# Reading the mutations in a nanobody against a TusA family protein

The target is a sulfurtransferase TusA family protein from Thermoprotei.

Target sequence: MKVKELDLRHASAGCASHPIIMLSSMMSSIASEGVDEIRIVFREEDIPKDALKLFLSKYNYFVENFEKISEGTLRVVARKRD

Starting nanobody: QVQLVESGGGLVQPGGSLRLSCAASGFTISDYWMYWVRQAPGKGPEWLSHMEARTGATKYTDSVKGRFTISRDNAKNTLYLQMNSLKPDDTAVYYCVAINFFNPDAHYWGQGTQVTVSS

Co-folded model of the target and the binder:
């Protein structure tokens, strides 16, 4: 099982894009690498969790759970379906 | 055509105020998450404030909280940023940005308006 872990709490250096734009730019590569499961740490104020769930499903990654890490911070686990 | 046009920038003394406008056309601003972003020379963009789609709920970064106020007028399809107690560090080009989280590749930026805070 191939797992990809991402932390979107901080803007990337140099490009300073919004976290959802940054995630969107990586999704084709993640899907083509054969990643079975994505784990993302994010702030709810940056990305609404329901919107993230719908966004990931666009790439056939379906959310299994959201885990509260701290106030306003979640981890999402999503698995690819064939 | 989708367009965002910022206006209201200019030269102002420290402690002064400015109100920026962002007129949107080609989409309804209440359907989008609307952001104010600034970029100072030689620095990356700083995401200052946003208004949530539909609800209008607002959020501010710590550097501007209490000094800046984001608002919108849905009838005019226009976003505003009221900037008070301006400091030299606020000097930057200010942009408005519209994001649809379901399809973020189709996000929109204005051309920017220059704000200069100098004595």

All structures and binding outcomes here are computed predictions, not measurements.

## N103D + P104F

How does N103D + P104F affect the bound state? It is predicted to destabilise it, so the starting nanobody remains the parent sequence, the design each variant builds on. In the binder's CDR3 loop, N103 hydrogen-bonds to target K58, and P104 rests on target I20, S24 and F55. The variant cannot be placed reliably, leaving the cause open.

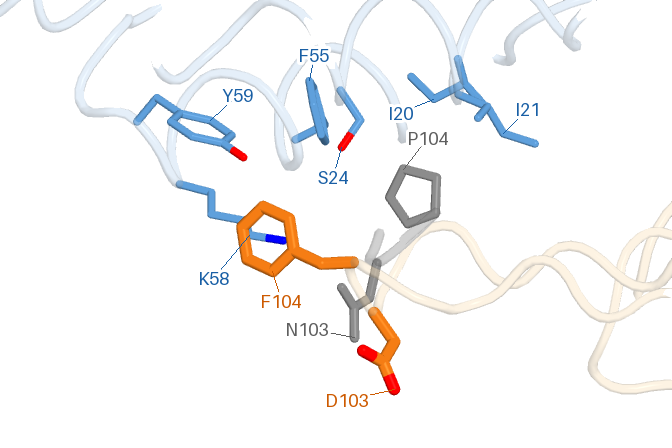
P104F and N103D, overlaid on the parent's pose near target I20, S24, F55 and K58, with old side chains gray, new ones orange and target residues blue. These views use one predicted model apiece and draw its polar contacts as dashes; the text goes by what most predictions agree on, which may be fewer bonds.

## W33L + H50F + F101H + P104R

Does W33L + H50F + F101H + P104R disrupt association? Yes, predicted association suffers, and no dependable pose emerges. In the parent sequence, W33 touches target P48, while F101 and P104 cover a largely nonpolar patch around target I20. Polar histidine and charged arginine may be costly to bury there.

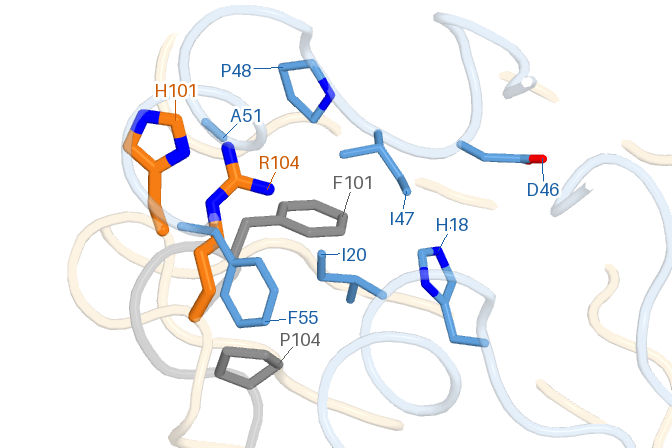
P104R and F101H, overlaid on the parent's pose near target H18, I20, P48 and F55.

## Y35F + A53P + P104F + H107K

What should Y35F + A53P + P104F + H107K do to binding? It is expected to enhance binding greatly, and this variant becomes the parent sequence.

The binder shifts on the target. F104 keeps proline's contacts with target I20 and F55 and also reaches L23, I47 and A51, suggesting that the ring fills a hydrophobic pocket. In CDR1, F35 gives up a hydrogen bond to target H18 but lies against both H18 and I21. K107 trades packing on target I21 for a hydrogen bond to S24, while binder P53 makes no lasting contact. Binder W33 takes over from F101 against target H18 and I20. No single mutation can claim the gain.

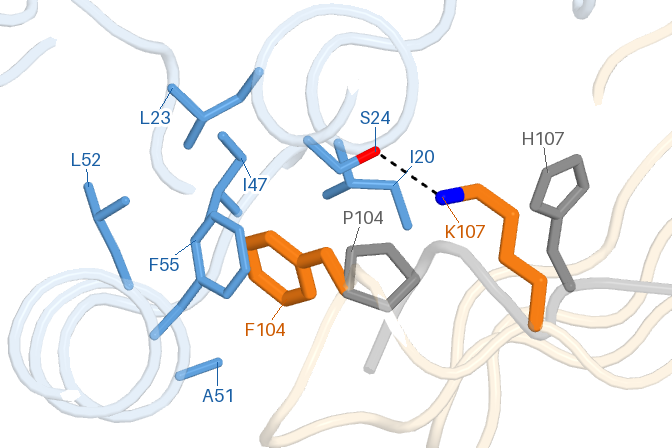
P104F and H107K beside target I20, L23, S24, I47, A51 and F55.

## E52N + K107T

What happens to the bound state with E52N + K107T? It is strongly destabilised in the prediction, and its geometry is uncertain. E52 in CDR2 and K107 in CDR3 hydrogen-bond to target H18 and S24, respectively. Shorter replacements may fail to reach, outweighing any relief from removing a negative charge near target D46.

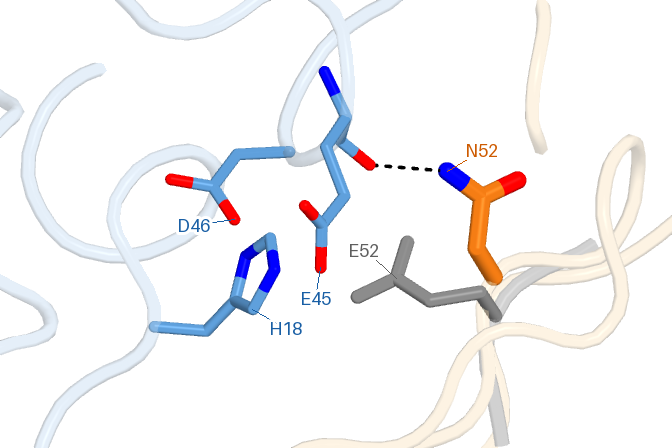
E52N beside target H18, E45 and D46.

## E52N + F104I

Does E52N + F104I interfere with association? Yes, severely, according to the model. N52 loses the hydrogen bond to target H18 and only grazes E45. I104 retains target I20 and F55 but misses L23, I47 and A51, so a hydrophobic side chain may also need the ring's reach.

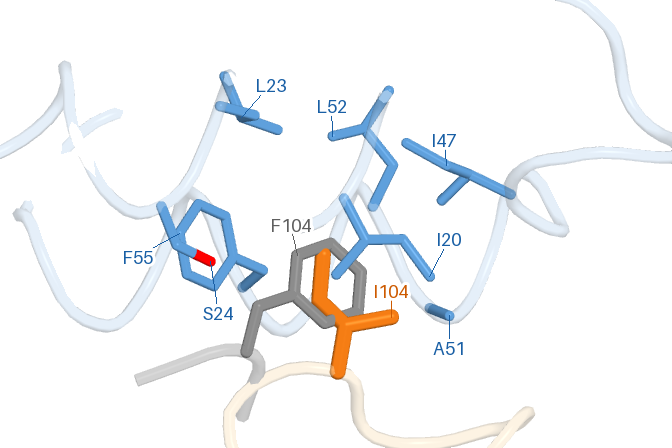
F104I among target I20, L23, I47, A51 and F55.

## W33R + F101Y + F104M + D105N

What is the expected effect of W33R + F101Y + F104M + D105N? Predicted binding falls sharply, with no trustworthy pose. Plausible costs include losing W33's ring against target H18, I20 and P48, and F104's ring in the pocket. D105N also alters a hydrogen-bond partner of target Y59.

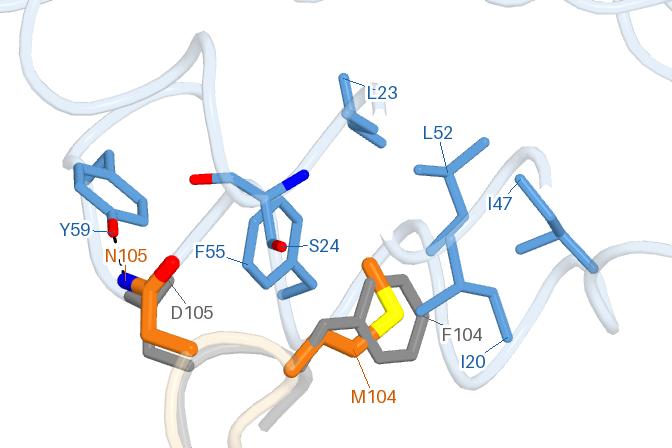
F104M and D105N near target I20, S24, F55 and Y59.

## F101N + F102Y + N103K + F104L

How does the bound state respond to F101N + F102Y + N103K + F104L? It is predicted to be far less stable, and the new contacts are unresolved. Polar N101 may suit target P48 and A51 poorly, K103 brings like charge toward target K58, and L104 may underfill the pocket.

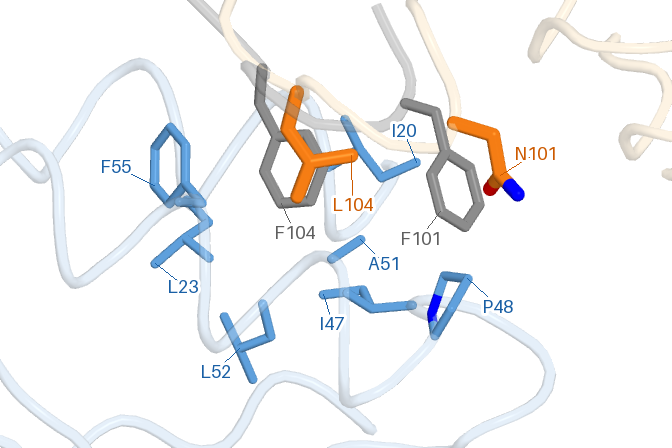
F104L and F101N near target I20, P48, A51 and F55.

## F35V + K59R + F101L + F102W

Is association disrupted by F35V + K59R + F101L + F102W? Yes, it is computed to be much weaker, without a settled pose. Valine may be too small to replace F35 against target H18 and I21, and arginine may not reproduce K59's salt bridge to target D46.

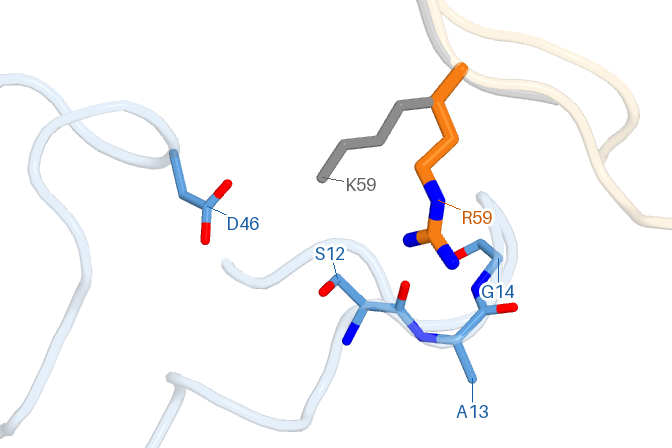
K59R, overlaid on the parent's pose near target S12, A13, G14 and D46.

## F101L + F102W

What should F101L + F102W alone do to binding? The pair is expected to enhance it and joins the parent sequence. L101 preserves the packing on target P48 and A51. The broader W102 keeps target L54 and adds D50 and A51, which may explain the gain. Elsewhere, F104 reaches target L52, and binder H50 hydrogen-bonds to the backbone of target A16. The previous variant's loss therefore probably involves F35V, K59R or both.

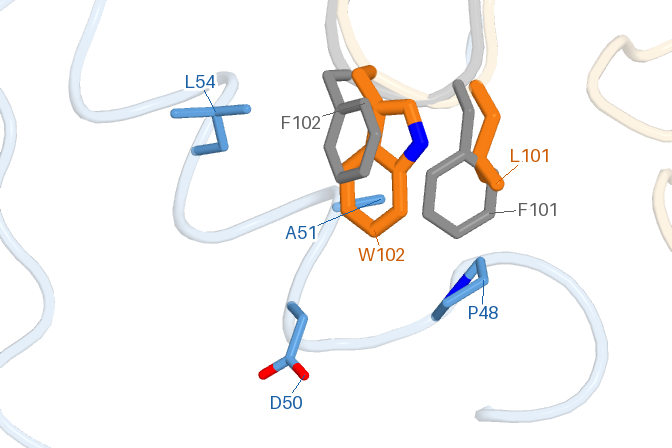
F102W and F101L beside target P48, D50, A51 and L54.

## S30T + N100Y

How would you characterise the impact of S30T + N100Y? The modelled bound state is stabilised, and both mutations are carried forward. Neither position touches the target consistently, before or after. Binder K59 gains a salt bridge to target E45 while binder H50 loses its backbone hydrogen bond, but the contacts do not clearly explain the improvement.

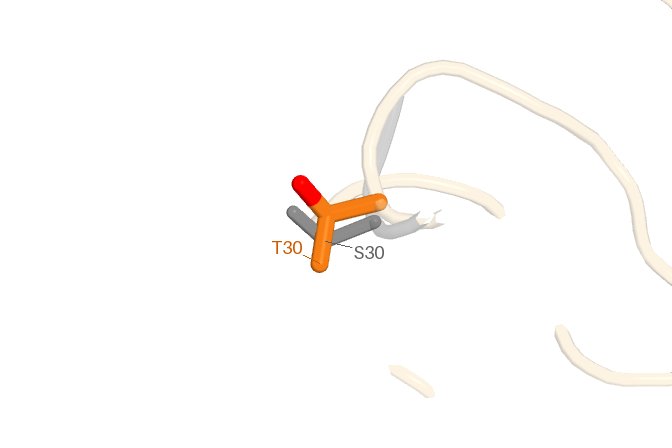
S30T, with no target residue close enough to draw.

## N103V + F104V + D105G + K107P

Does N103V + F104V + D105G + K107P disturb association? Yes, the prediction is far poorer and offers no reliable pose. Valine is much smaller than F104, and glycine and proline cannot supply the side-chain hydrogen bonds from D105 to target S24 and Y59, or from K107 to target S24.

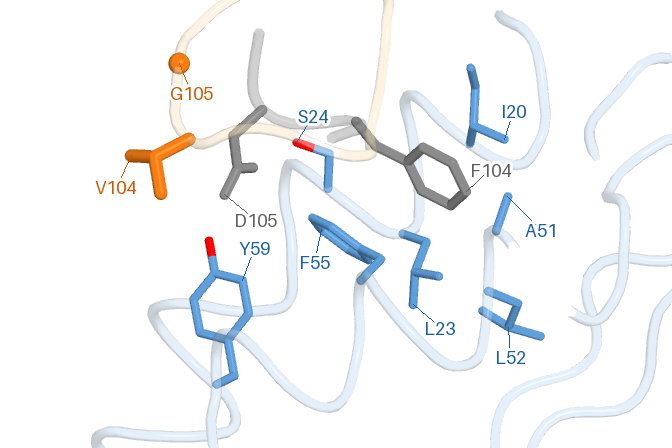
F104V and D105G, overlaid on the parent's pose near target I20, S24, F55 and Y59.

## R54G + N103D

What effect should R54G + N103D have on binding? Essentially none is expected, so the parent sequence stays. R54 only brushes target P48 and D50, leaving little for glycine to lose. D103 keeps its packing on target K58, and both D103 and D105 form salt bridges to that lysine. The cost of pulling charges out of water may offset their attraction.

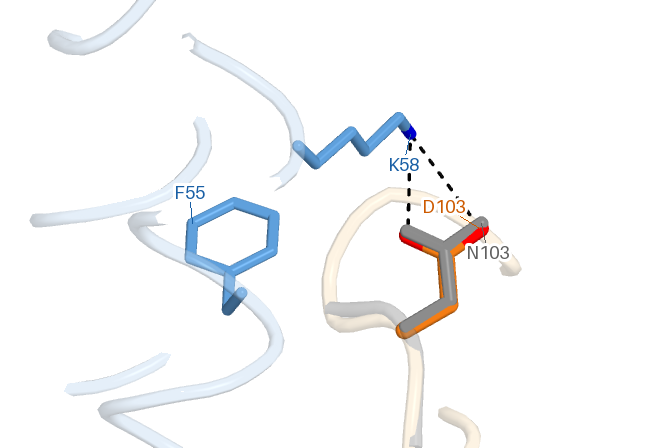
N103D beside target F55 and K58.

## I99T + F104S

How does I99T + F104S change the bound state? It is predicted to destabilise it greatly, leaving the binder's placement unclear. In the parent sequence, I99 lies against target I20 and I21, and F104 occupies the pocket. Small hydroxyl-bearing side chains probably cover this greasy surface poorly.

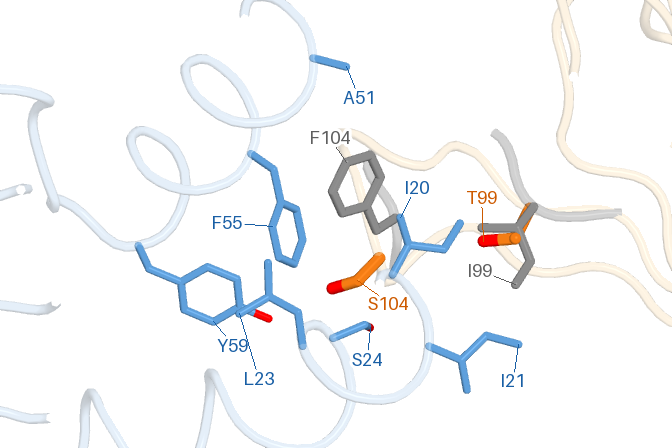
F104S and I99T, overlaid on the parent's pose near target I20, I21, L23 and F55.

## W33N + R54K + I99L + K107P

Does W33N + R54K + I99L + K107P disrupt association? Yes, modelled association is far weaker, with no credible pose. R54K and I99L are conservative, so suspicion falls more on losing W33, which packs against and hydrogen-bonds to target H18, or K107's bond to target S24.

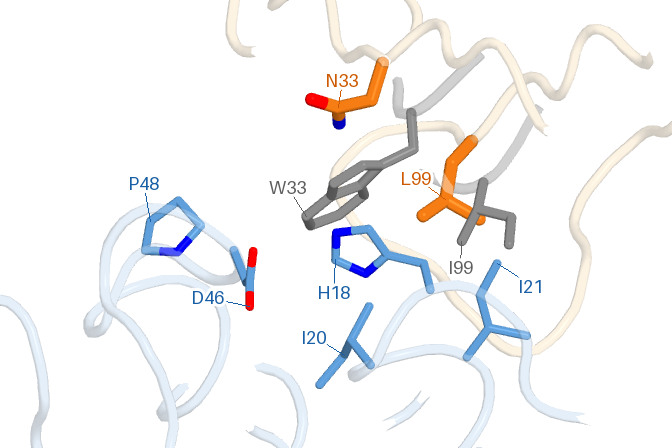
W33N and I99L near target H18, I20, I21 and P48.

## W33M + N103D

What would you expect from W33M + N103D? Predicted binding is greatly diminished. M33 keeps target I20 but loses H18 and P48, and binder E52 also loses its hydrogen bond to target H18. The salt bridges to target K58 reappear. Since N103D is tolerated alongside R54G, W33M is the likelier cause.

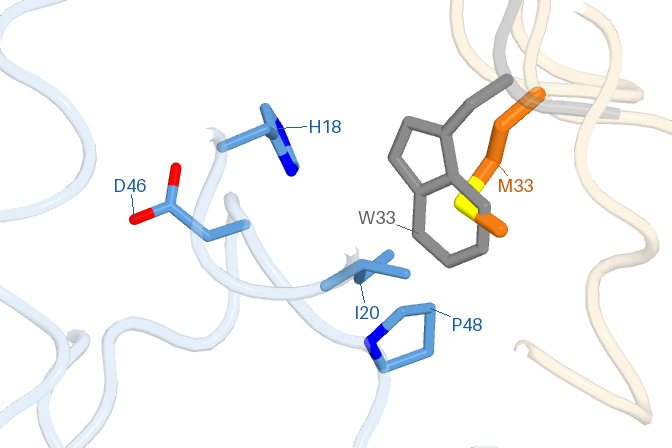
W33M beside target H18, I20, D46 and P48.

## F35Y + E52S

How does the bound state fare with F35Y + E52S? It is computed to be less stable. Y35 packs against target H18 and I21 as phenylalanine does, but S52 loses the hydrogen bond to target H18 and merely skims E45. That missing bond is the more plausible cost.

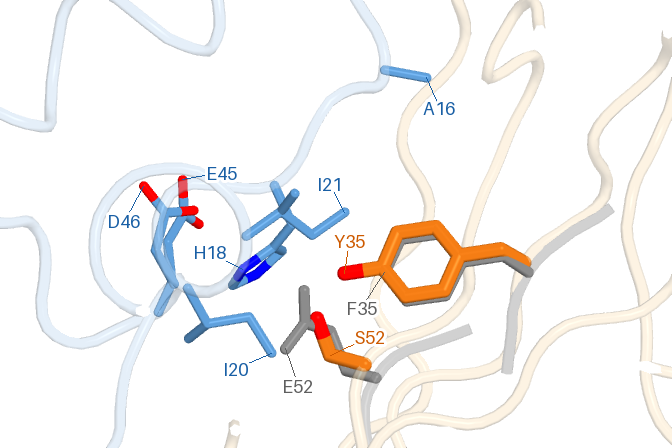
F35Y and E52S near target H18, I21, E45 and D46.

## F104M + K107Y

Does F104M + K107Y upset association? Yes, the predicted loss is large, and the pose is in doubt. Flexible methionine may fill the pocket less well than a flat ring, and bulky tyrosine may not preserve lysine's hydrogen bond to target S24.

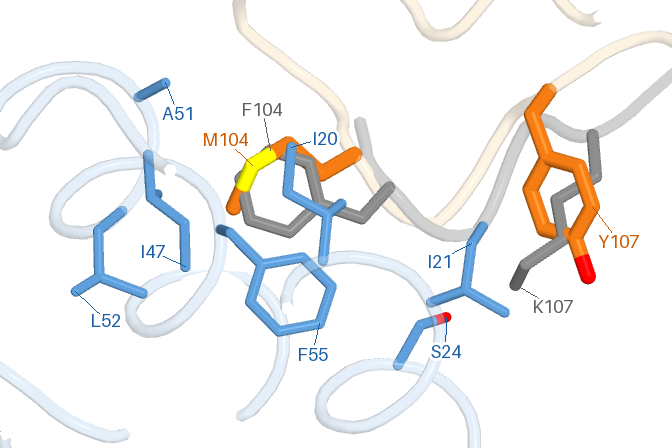
F104M and K107Y near target I20, I21, S24 and F55.

## E52S + I99T + F104L + K107S

What is E52S + I99T + F104L + K107S expected to do? It greatly diminishes predicted binding and yields no firm pose. Every replacement is smaller, so the binder may lose both its hydrophobic fit around target I20 and hydrogen bonds to target H18 and S24.

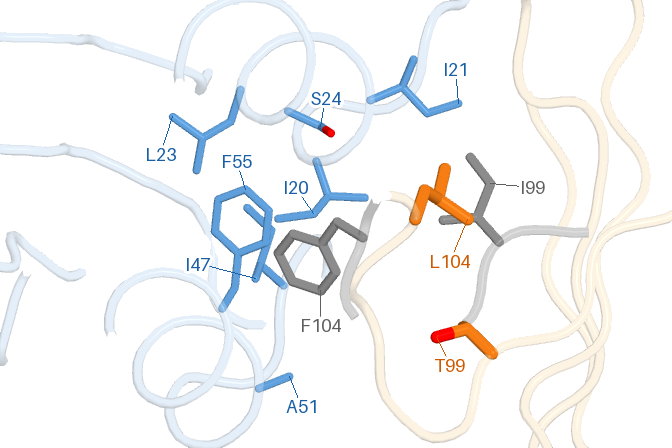
F104L and I99T near target I20, I21, L23 and F55.

## What this target wants from a binder

The best design carries Y35F + A53P + P104F + H107K, then F101L + F102W, then S30T + N100Y. It is predicted to bind far better than the start, with a confidently modelled interface.

Final sequence: QVQLVESGGGLVQPGGSLRLSCAASGFTITDYWMFWVRQAPGKGPEWLSHMEPRTGATKYTDSVKGRFTISRDNAKNTLYLQMNSLKPDDTAVYYCVAIYLWNFDAKYWGQGTQVTVSS

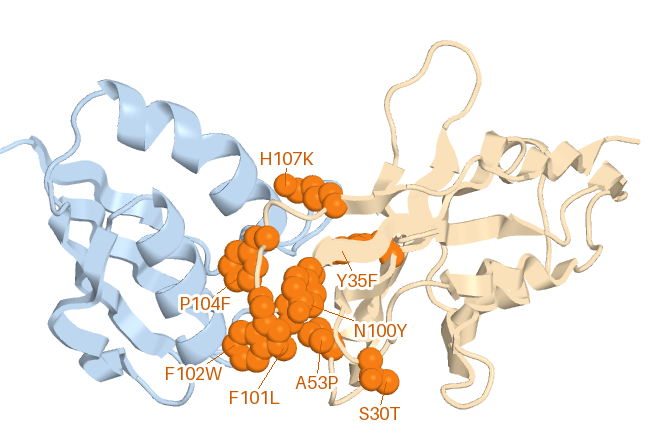
The final complex, with the target pale blue, the binder pale orange and side chains that differ from the start as orange spheres.

The predictions favour phenylalanine at binder position 104, among target I20, L23, I47, A51, L52 and F55. Every variant replacing it fares far worse, though always with other mutations. Context matters too, since P104F paired with N103D is unfavourable in the starting nanobody. Nearby, the predictions favour hydrophobic I99 on target I20 and I21, L101 on target P48 and A51, and a broad W102 against target L54.

Around target H18, they favour aromatic W33 and F35, with E52 as a hydrogen-bond partner. Other polar contacts complete the modelled interface: K59 pairs with target E45 and D46, D105 bonds to target S24 and Y59, and K107 bonds to target S24.

The predictions argue against shrinking W33 or F104, putting polar side chains on the hydrophobic patch, or shortening E52 and K107. Extra salt bridges to target K58 bring no evident predicted benefit.